# Designing an antibody Fv against a Lactobacillaceae mRNA interferase

Target (residues written without a prefix): MQLHQGDIITVNFKDTEGHEQRGQRPALVVSDDHYNRFTRTVKVVAITSHGTDFPLHVVLPAGLQTFGQVLTEQERSIDPQAREVEFIERCPQEVLDKVLDLVTASY

Starting Fv (heavy chain H:, light chain L:, each numbered sequentially): VH: EVQLVESGGGLVQPGGSLRLSCAASGFELYYYSMHWVRQAPGKGLEWVASIREYAGKIYYADSVKGRFTISADTSKNTAYLQMNSLRAEDTAVYYCARRQAVRVGDEYVSKFYWGQGTLVTVSS VL: DIQMTQSPSSLSASVGDRVTITCRASQSIYNNLAWYQQKPGKAPKLLIYSADILESGVPSRFSGSRSGTDFTLTISSLQPEDFATYYCQQYDSSSLPLTFGQGTKVEIK

Here is the predicted structure of the unmutated complex.
């Protein structure tokens, strides 16, 4: 597995009704590299441009290719062998640290 | 700047072998799916093989399965197409291509980048 | 496998004509379709991706549209440099392999 914690990737999530979608959705890999290699999967949190103000959302800084808010409450598992993902960029470490703090605070 | 440069084409006899290279620059190859597409003289475009290095997934067209091997060397940022047991019908320009996510407004969509191609001629 | 049925296989047109080229997918591919222009001895040049998004640097006389599994490339006013062969390509990630239409050669009348 060559996806790493802190990678921002795109994933094509099916909606619950199977509606047609134009494109893929960005997500941040939050699972660590040992987990990713062992399980051959990644855990991601969704990124949306349509987020509302909410304490569990982390706004991405200006200057990134990725725009929006990280939804730390919306973690899911992705199998990169079952669906195509595409890399965008590395998440800045300061942002990743905030996200990881929020994700782990719910446990 | 994203660039893909194919090399390794040439003249070869039927039954021979060639290894094509696709040198990538401006991105890390292992993050992307890479493709080989060929075009025989005067014909359309035909998909040959694909690799998703990050997921260990490899796909071949039926016409080349068992004869061609796609691979990647991430340390050299290069994809390869090993072509064995070549036939006259394998004569073509071989292109490598990369799928890329791009942002358009609030959406992320995919497009493909192509190299300039390398000619393989299989003839007695 | 997804089959792409491209039509016509060739056409003759004059400078200034409106030209339309169609591709039909054998199943839903959403917007995962690209249009390419190719001139002899050159690699395919991307014109349209995601069915209707114009690639940077491509003249605005080119446009793409989708209706279900039917996709259309339109050249609103044909120019001398537009005489070429055009291909559609599907790239729906749930359906490999990638497939191409058979091509449309646009020739001078």
């Amino acid at each position: 597995m060559q996806l790493h914690q802190g990678d921002i990737i795109t994933v094509n999530f099916k909606d619950t009704e199977g509606h047609e979608q134009r494109g893929q959705r960005p997500a941040l890999v939050v699972s660590d590299d040992h987990y990713n290699r062992f399980t051959r999967t990644v855990k991601v949190v969704a990124i949306t441009s349509h987020g509302t103000d909410f304490p569990l959302h982390v706004v991405l800084p200006a200057g990134l290719q990725t725009f929006g808010q990280v939804l730390t409450e919306q973690e899911r598992s992705i199998d990169p062998q079952a669906r195509e993902v595409e890399f965008i960029e590395r998440c800045p470490q300061e942002v990743l640290d905030k996200v990881l703090d929020l994700v782990t605070a719910s446990y | 700047e994203v660039q893909l440069v194919e090399s390794g084409g040439g003249l070869v006899q039927p039954g021979g072998s060639l290894r094509l290279s696709c040198a990538a620059s401006g991105f890390e190859l292992y993050y992307y799916s890479m493709h080989w597409v060929r075009q025989a003289p005067g014909k359309g475009l035909e998909w040959v093989a694909s690799i998703r290095e990050y997921a260990g997934k490899i796909y071949y067209a039926d016409s080349v399965k068992g004869r061609f091997t796609i691979s990647a060397d991430t340390s050299k940022n290069t994809a390869y197409l090993q072509m064995n047991s070549l036939r006259a019908e394998d004569t073509a320009v071989y292109y490598c291509a990369r799928r890329q996510a791009v942002r358009v407004g609030d959406e992320y969509v995919s497009k493909f980048y192509w190299g300039q191609g390398t000619l393989v001629t299989v003839s007695s | 496998d997804i089959q792409m049925t491209q039509s016509p296989s060739s056409l003759s047109a004059s400078v200034g004509d409106r030209v339309t080229i169609t591709c039909r997918a054998s199943q839903s591919i959403y917007n995962n379709l690209a249009w390419y222009q190719q001139k002899p001895g050159k690699a395919p040049k991307l014109l349209i991706y995601s069915a209707d998004i114009l690639e940077s640097g491509v003249p605005s006389r080119f446009s793409g549209s989708r209706s279900g599994t039917d996709f259309t490339l339109t050249i609103s006013s044909l120019q001398p440099e537009d005489f070429a062969t055009y291909y559609c390509q599907q790239y729906d990630s749930s359906s490999l392999p990638l497939t191409f239409g058979q091509g449309t050669k646009v020739e001078i009348k």

All structures and binding outcomes here came from computed predictions of the interface, not from measurements.

## 1. H:E53->T

The replacement H:E53->T decreased predicted affinity relative to the parent, the best design so far. H:E53, in CDR-H2, had no stable contact with the target, and the threonine variant could not be placed reliably. Contacts did not explain the loss, and the starting Fv remained the parent.

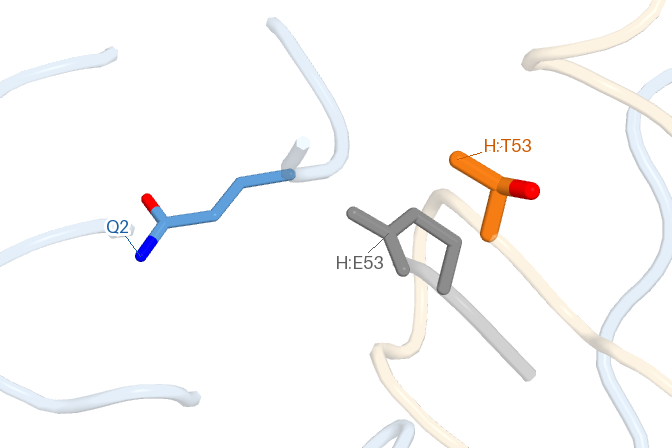
H:E53->T near target Q2, with the old side chain gray, the new one orange and the target blue. Here and below, any dashes link polar atoms that lie close in one sampled model; the text counts only contacts that most of the models share.

## 2. H:Y31->M/H:Y54->V/L:Y30->R

H:Y31->M/H:Y54->V/L:Y30->R gave a poorer predicted binder and was dropped. In the parent, H:Y31 (CDR-H1) packed against target L3, D7 and F87 and hydrogen-bonded to D7. H:Y54 (CDR-H2) lay against P80 and V85 and bonded to the V85 backbone, while L:Y30 (CDR-L1) rested on E20. The variant had no dependable pose. Losing three rings and their hydroxyls plausibly hurt, but no single replacement could be blamed.

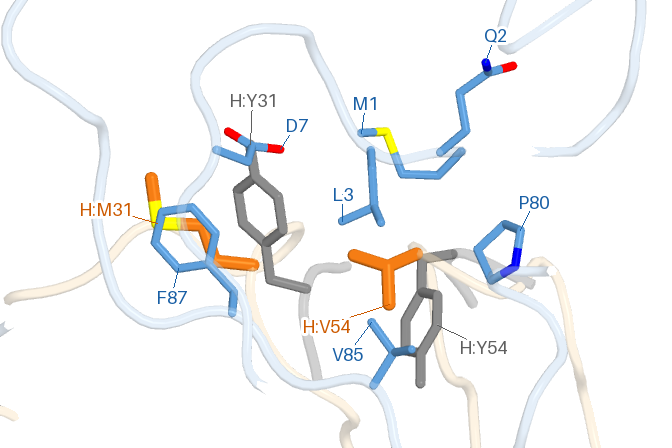
H:Y54->V and H:Y31->M with target residues including L3, D7, P80, V85 and F87.

## 3. L:S94->L

L:S94->L was predicted to be harmless but brought no gain, so the parent stayed. The CDR-L3 serine had made no consistent contact, and leucine only grazed E84. H:Y108 also picked up packing against Q24. There appeared to be room for a larger side chain, though leucine made little use of it.

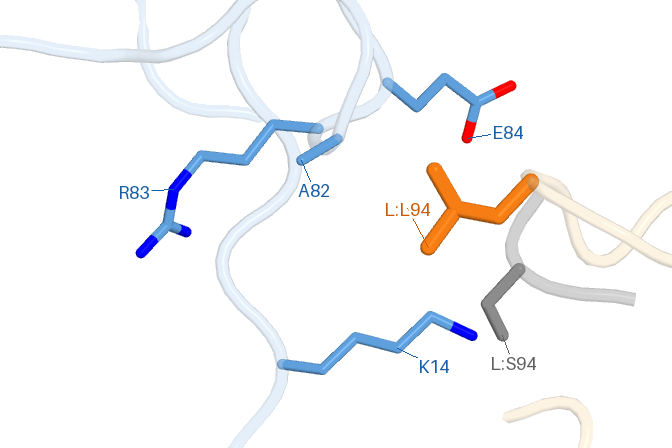
L:S94->L near K14, R83 and E84, with the old binder superposed on the new pose.

## 4. L:Y30->L

Predicted affinity decreased with L:Y30->L, which was not kept. The tyrosine had packed against E20, and the leucine variant's binding mode was uncertain. A broad ring with a polar tip may have suited this charged patch better than a purely aliphatic side chain.

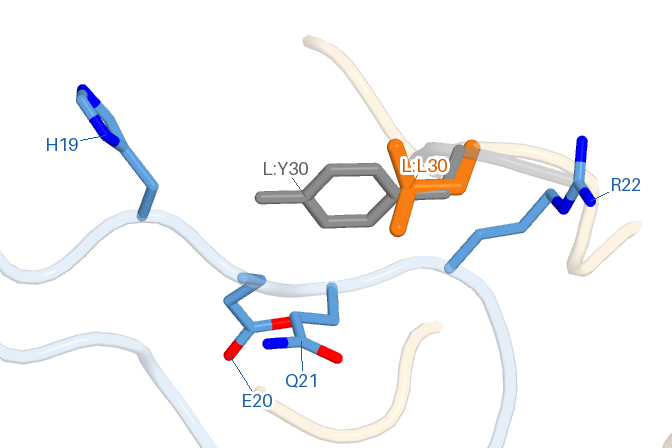
L:Y30->L beside H19, E20, Q21 and R22.

## 5. H:R52->V/H:Y54->H/H:V109->Y

H:R52->V/H:Y54->H/H:V109->Y was computed to be unfavorable and was set aside. In CDR-H2, H:R52 had lain against E84 and H:Y54 had engaged P80 and V85; in CDR-H3, H:V109 had just brushed G23. No trustworthy pose emerged, so the effects of removing a charge, shrinking a ring and adding bulk could not be separated.

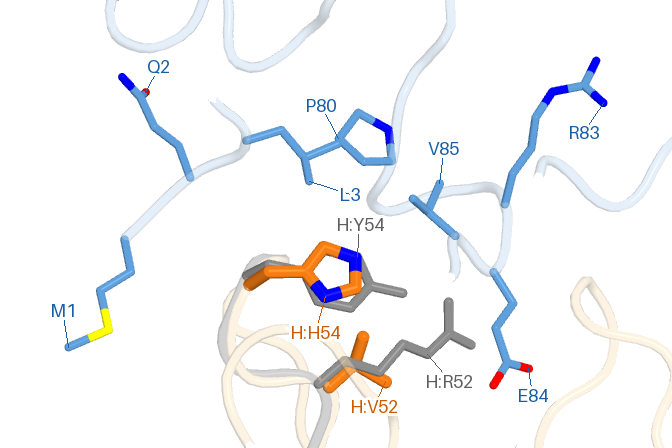
H:Y54->H and H:R52->V with target residues including P80, E84 and V85.

## 6. L:I53->F

L:I53->F increased predicted affinity, and this design became the parent. The CDR-L2 isoleucine had only skimmed R22, whereas phenylalanine packed against it. L:S50 gained backbone and side-chain hydrogen bonds to the same arginine, while H:Y108 lost its packing on T66. Aromatic faces pair well with arginine, which may have helped in this pose.

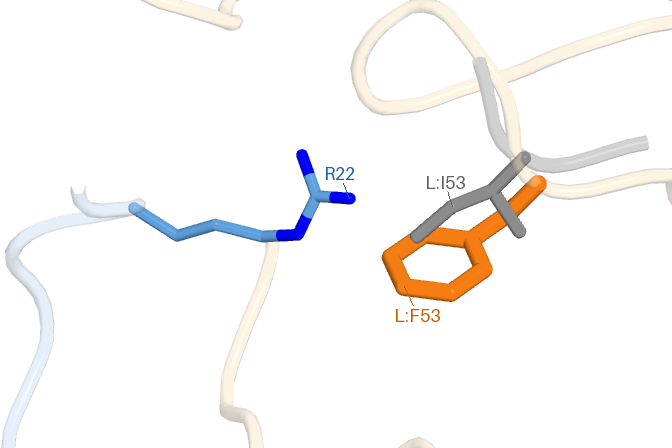
L:I53->F next to R22.

## 7. H:Y54->F

H:Y54->F made a much poorer predicted binder and was discarded. The tyrosine had packed against target L3, P80 and V85 and hydrogen-bonded to the V85 backbone. The variant lacked only the hydroxyl yet could not be placed reliably, suggesting that this parent depended on that bond.

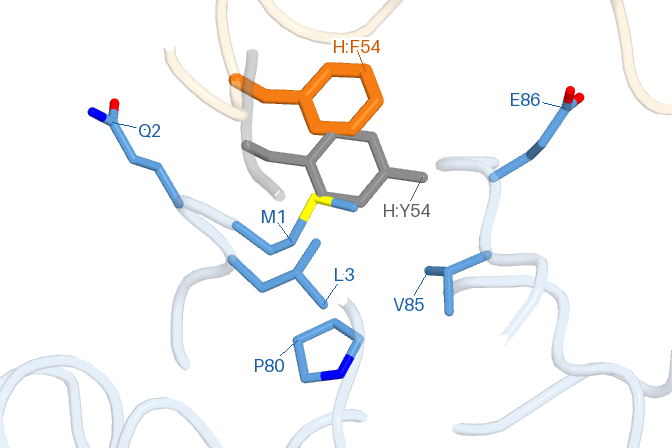
H:Y54->F with target residues including L3, P80 and V85.

## 8. H:Y108->N

H:Y108->N was predicted to be very harmful, leaving the parent unchanged. This CDR-H3 tyrosine had packed against T10, Q24, P26 and I88 and hydrogen-bonded to the F67 backbone. No convincing pose was found with asparagine, which was probably too short and polar to cover the same surface or reach that backbone.

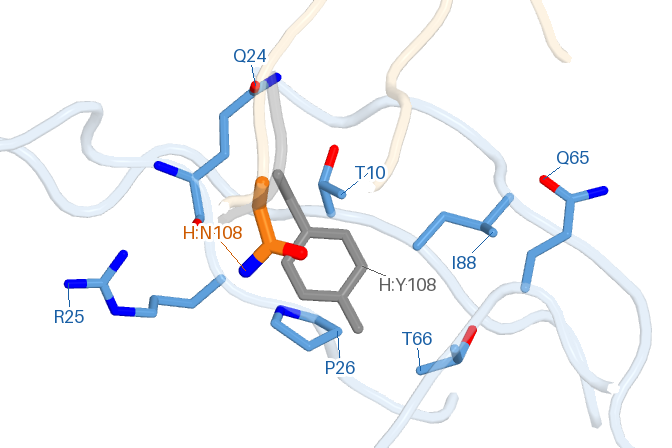
H:Y108->N near T10, Q24, P26 and I88, with the variant superposed on the parent's pose.

## 9. H:S110->K/L:N31->W/L:S93->N

Predicted affinity decreased sharply with H:S110->K/L:N31->W/L:S93->N, and none was retained. H:S110 (CDR-H3) had hydrogen-bonded to Q24 and E86, L:N31 (CDR-L1) had packed against R22, and L:S93 (CDR-L3) had grazed E84. All three side chains grew, so crowding was a possible cause, but without a reliable pose it could not be located.

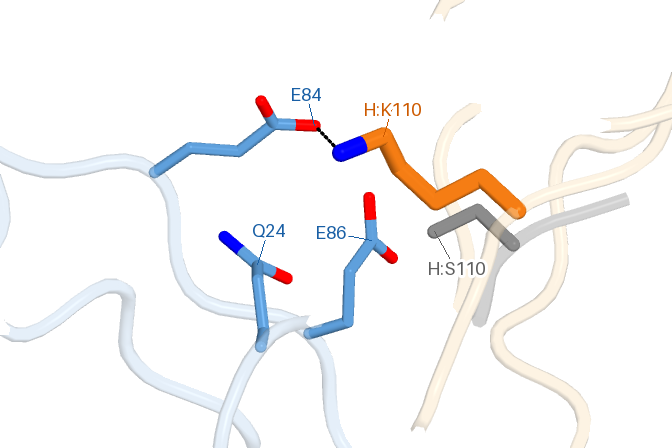
H:S110->K near Q24, E84 and E86.

## 10. H:Y54->F/L:Y30->G/L:S94->F

H:Y54->F/L:Y30->G/L:S94->F was computed to be strongly unfavorable and was dropped. Besides the H:Y54 bond to V85, the parent had L:Y30 packing against K14 and bonding to the D15 backbone, and the L:S94 backbone bonding to E84. The variant's pose was unresolved. H:Y54->F alone had caused a large loss in this parent, so little could be learned about the light-chain replacements.

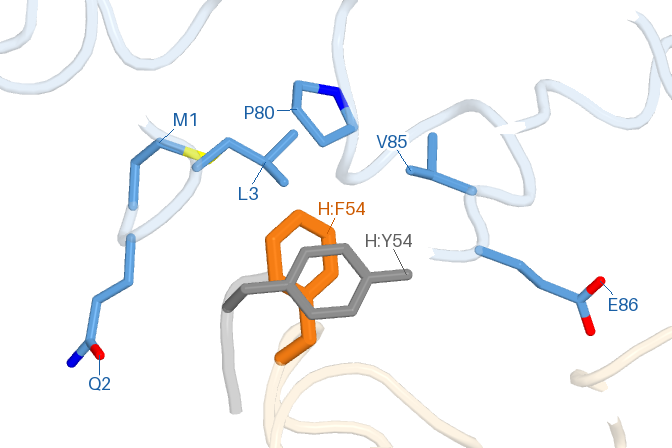
H:Y54->F near target L3, P80, V85 and E86.

## 11. H:Y32->F/H:A101->Y/L:D52->Y

The design carrying H:Y32->F/H:A101->Y/L:D52->Y was a far poorer predicted binder, and the parent stood. H:Y32 (CDR-H1) had rested on F87, H:A101 (CDR-H3) had packed against E86 and bonded to it through the backbone, and L:D52 (CDR-L2) had formed a salt bridge with R22. No credible pose remained. Crowding at E86 and the missing charge pair were both plausible causes.

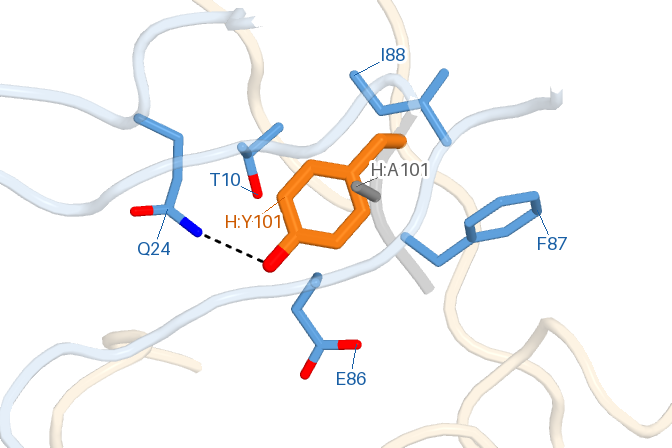
H:A101->Y near T10, Q24, E86, F87 and I88.

## 12. H:A101->S

H:A101->S decreased predicted affinity and was not adopted. Serine preserved alanine's contacts with E86 and added packing on T10 and hydrogen bonds to T10 and E86. Elsewhere, H:Y31 lost its bond to D7, and the salt bridge with E84 passed from H:R99 to H:R52. The new bonds may not have repaid those shifts or the cost of burying a hydroxyl.

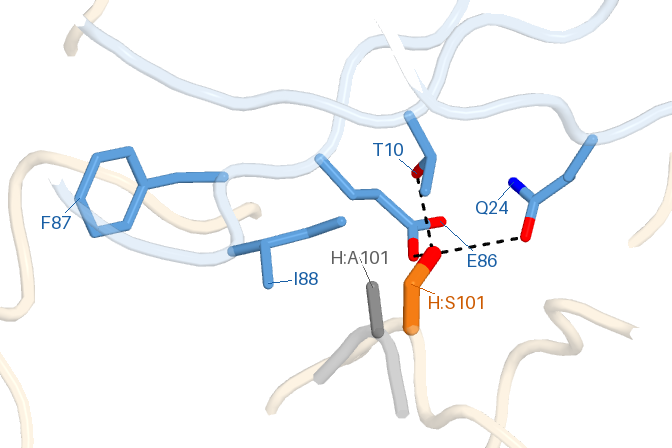
H:A101->S with target residues including T10 and E86.

## 13. L:S94->I

L:S94->I was predicted to be helpful and was carried into the new parent. Serine had offered a backbone hydrogen bond to E84, whereas isoleucine packed against both E84 and E86. The gain came despite losing the H:R99 salt bridge with E84 and H:E107 packing on R22. Isoleucine's branch close to the backbone may have fitted the glutamates' aliphatic stems better than leucine did, although leucine was tried in a different parent.

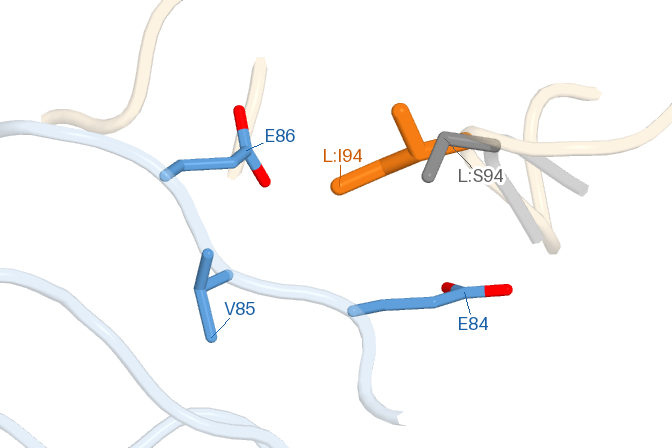
L:S94->I beside E84, V85 and E86.

## 14. H:Y54->F

In the updated parent, H:Y54->F was predicted to be highly harmful and was not kept. The tyrosine had packed against target L3 and still bonded to the V85 backbone, and the variant could not be positioned with confidence. The hydroxyl seemed to matter in this setting too.

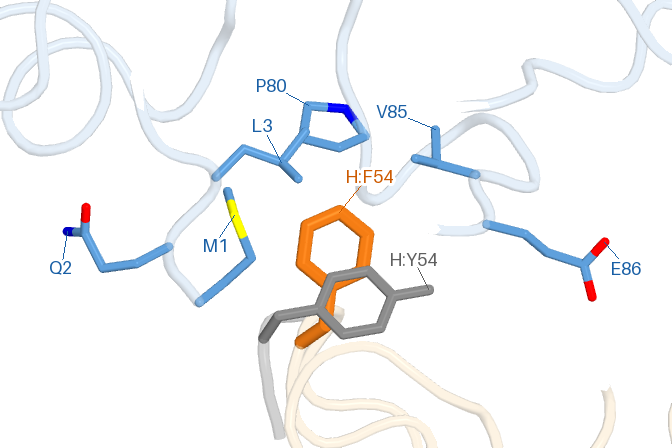
H:Y54->F with target residues including Q2, L3 and V85.

## 15. H:R52->T/H:Y54->F/L:F53->I

H:R52->T/H:Y54->F/L:F53->I gave a better predicted binder, which became the parent. H:R52 had only brushed P80 and V85, and threonine made no lasting contact. H:F54 packed against target L3 and V85 without the tyrosine's hydrogen bond. L:F53 no longer touched the target consistently, nor did the restored isoleucine.

Elsewhere, H:K57 gained hydrogen bonds to the P80 and R83 backbones, and L:Y30 packed against R22. Removing the bulky arginine perhaps let CDR-H2 settle differently, with H:K57 making up for the missing hydroxyl. That contribution was not isolated, but the cost of H:Y54->F evidently depended on the rest of the Fv.

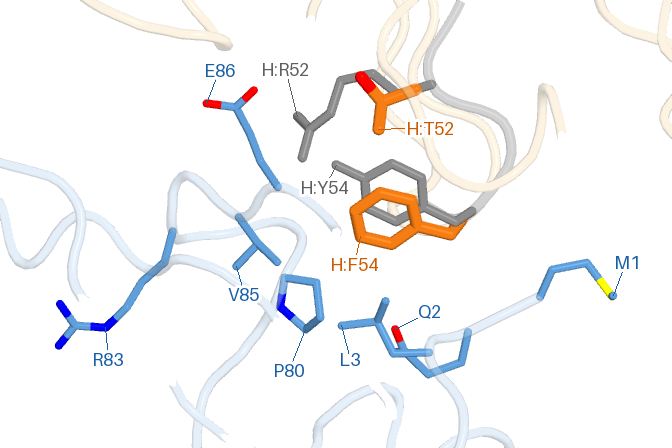
H:Y54->F and H:R52->T with target residues including L3, P80, R83 and V85.

## 16. H:A101->L

H:A101->L greatly decreased predicted affinity, so the parent was retained. Alanine had packed against E86, and the leucine variant had no reliable pose. Together with the serine result, this suggested a tight site suited to a very small nonpolar side chain.

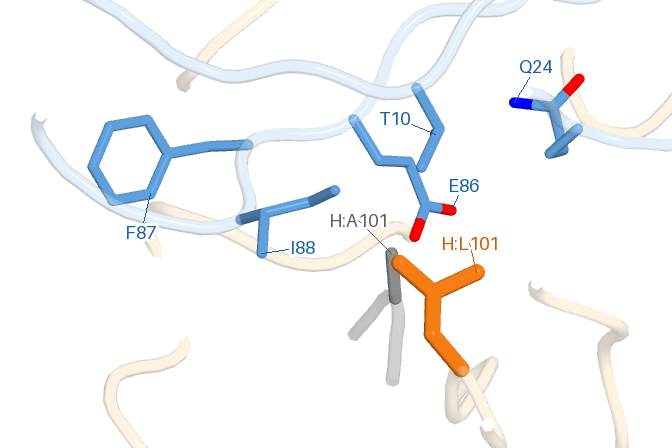
H:A101->L near T10, Q24, E86, F87 and I88.

## The resulting Fv

Design 15 was the best overall, a far better predicted binder than the start, with a confidently modelled interface. Its net replacements were H:R52->T/H:Y54->F/L:S94->I.

Final sequence: VH: EVQLVESGGGLVQPGGSLRLSCAASGFELYYYSMHWVRQAPGKGLEWVASITEFAGKIYYADSVKGRFTISADTSKNTAYLQMNSLRAEDTAVYYCARRQAVRVGDEYVSKFYWGQGTLVTVSS VL: DIQMTQSPSSLSASVGDRVTITCRASQSIYNNLAWYQQKPGKAPKLLIYSADILESGVPSRFSGSRSGTDFTLTISSLQPEDFATYYCQQYDSISLPLTFGQGTKVEIK

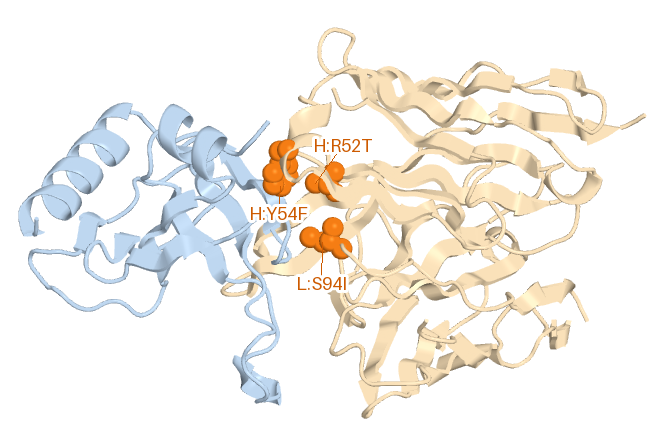
The final complex, with the target pale blue, the binder pale orange and side chains that differ from the start as orange spheres.

## What the predictions favored

The predictions favored a large aromatic at H:Y108, covering T10, Q24, P26, T66 and I88 and bonding to the F67 backbone. Around E86 they favored a tiny H:A101 and a branched hydrophobic L:I94, alongside the H:R99 salt bridge and H:S110 hydrogen bond. Near target L3 and V85 they favored a ring at H:54: tyrosine by default, with phenylalanine succeeding only in the company of H:T52 and L:I53.

L:Y30 was preferred over leucine, and finally lay against R22 while L:D92 paired with K14 and R22. H:Y31 engaged target L3, D7 and F87, though it was never replaced alone.

The changes to avoid were enlarging H:A101 or making it polar, shrinking H:Y108, and removing the H:Y54 hydroxyl on its own. Contacts alone were an imperfect guide, since replacing the noncontacting H:E53 and adding hydrogen bonds at H:101 both decreased predicted affinity.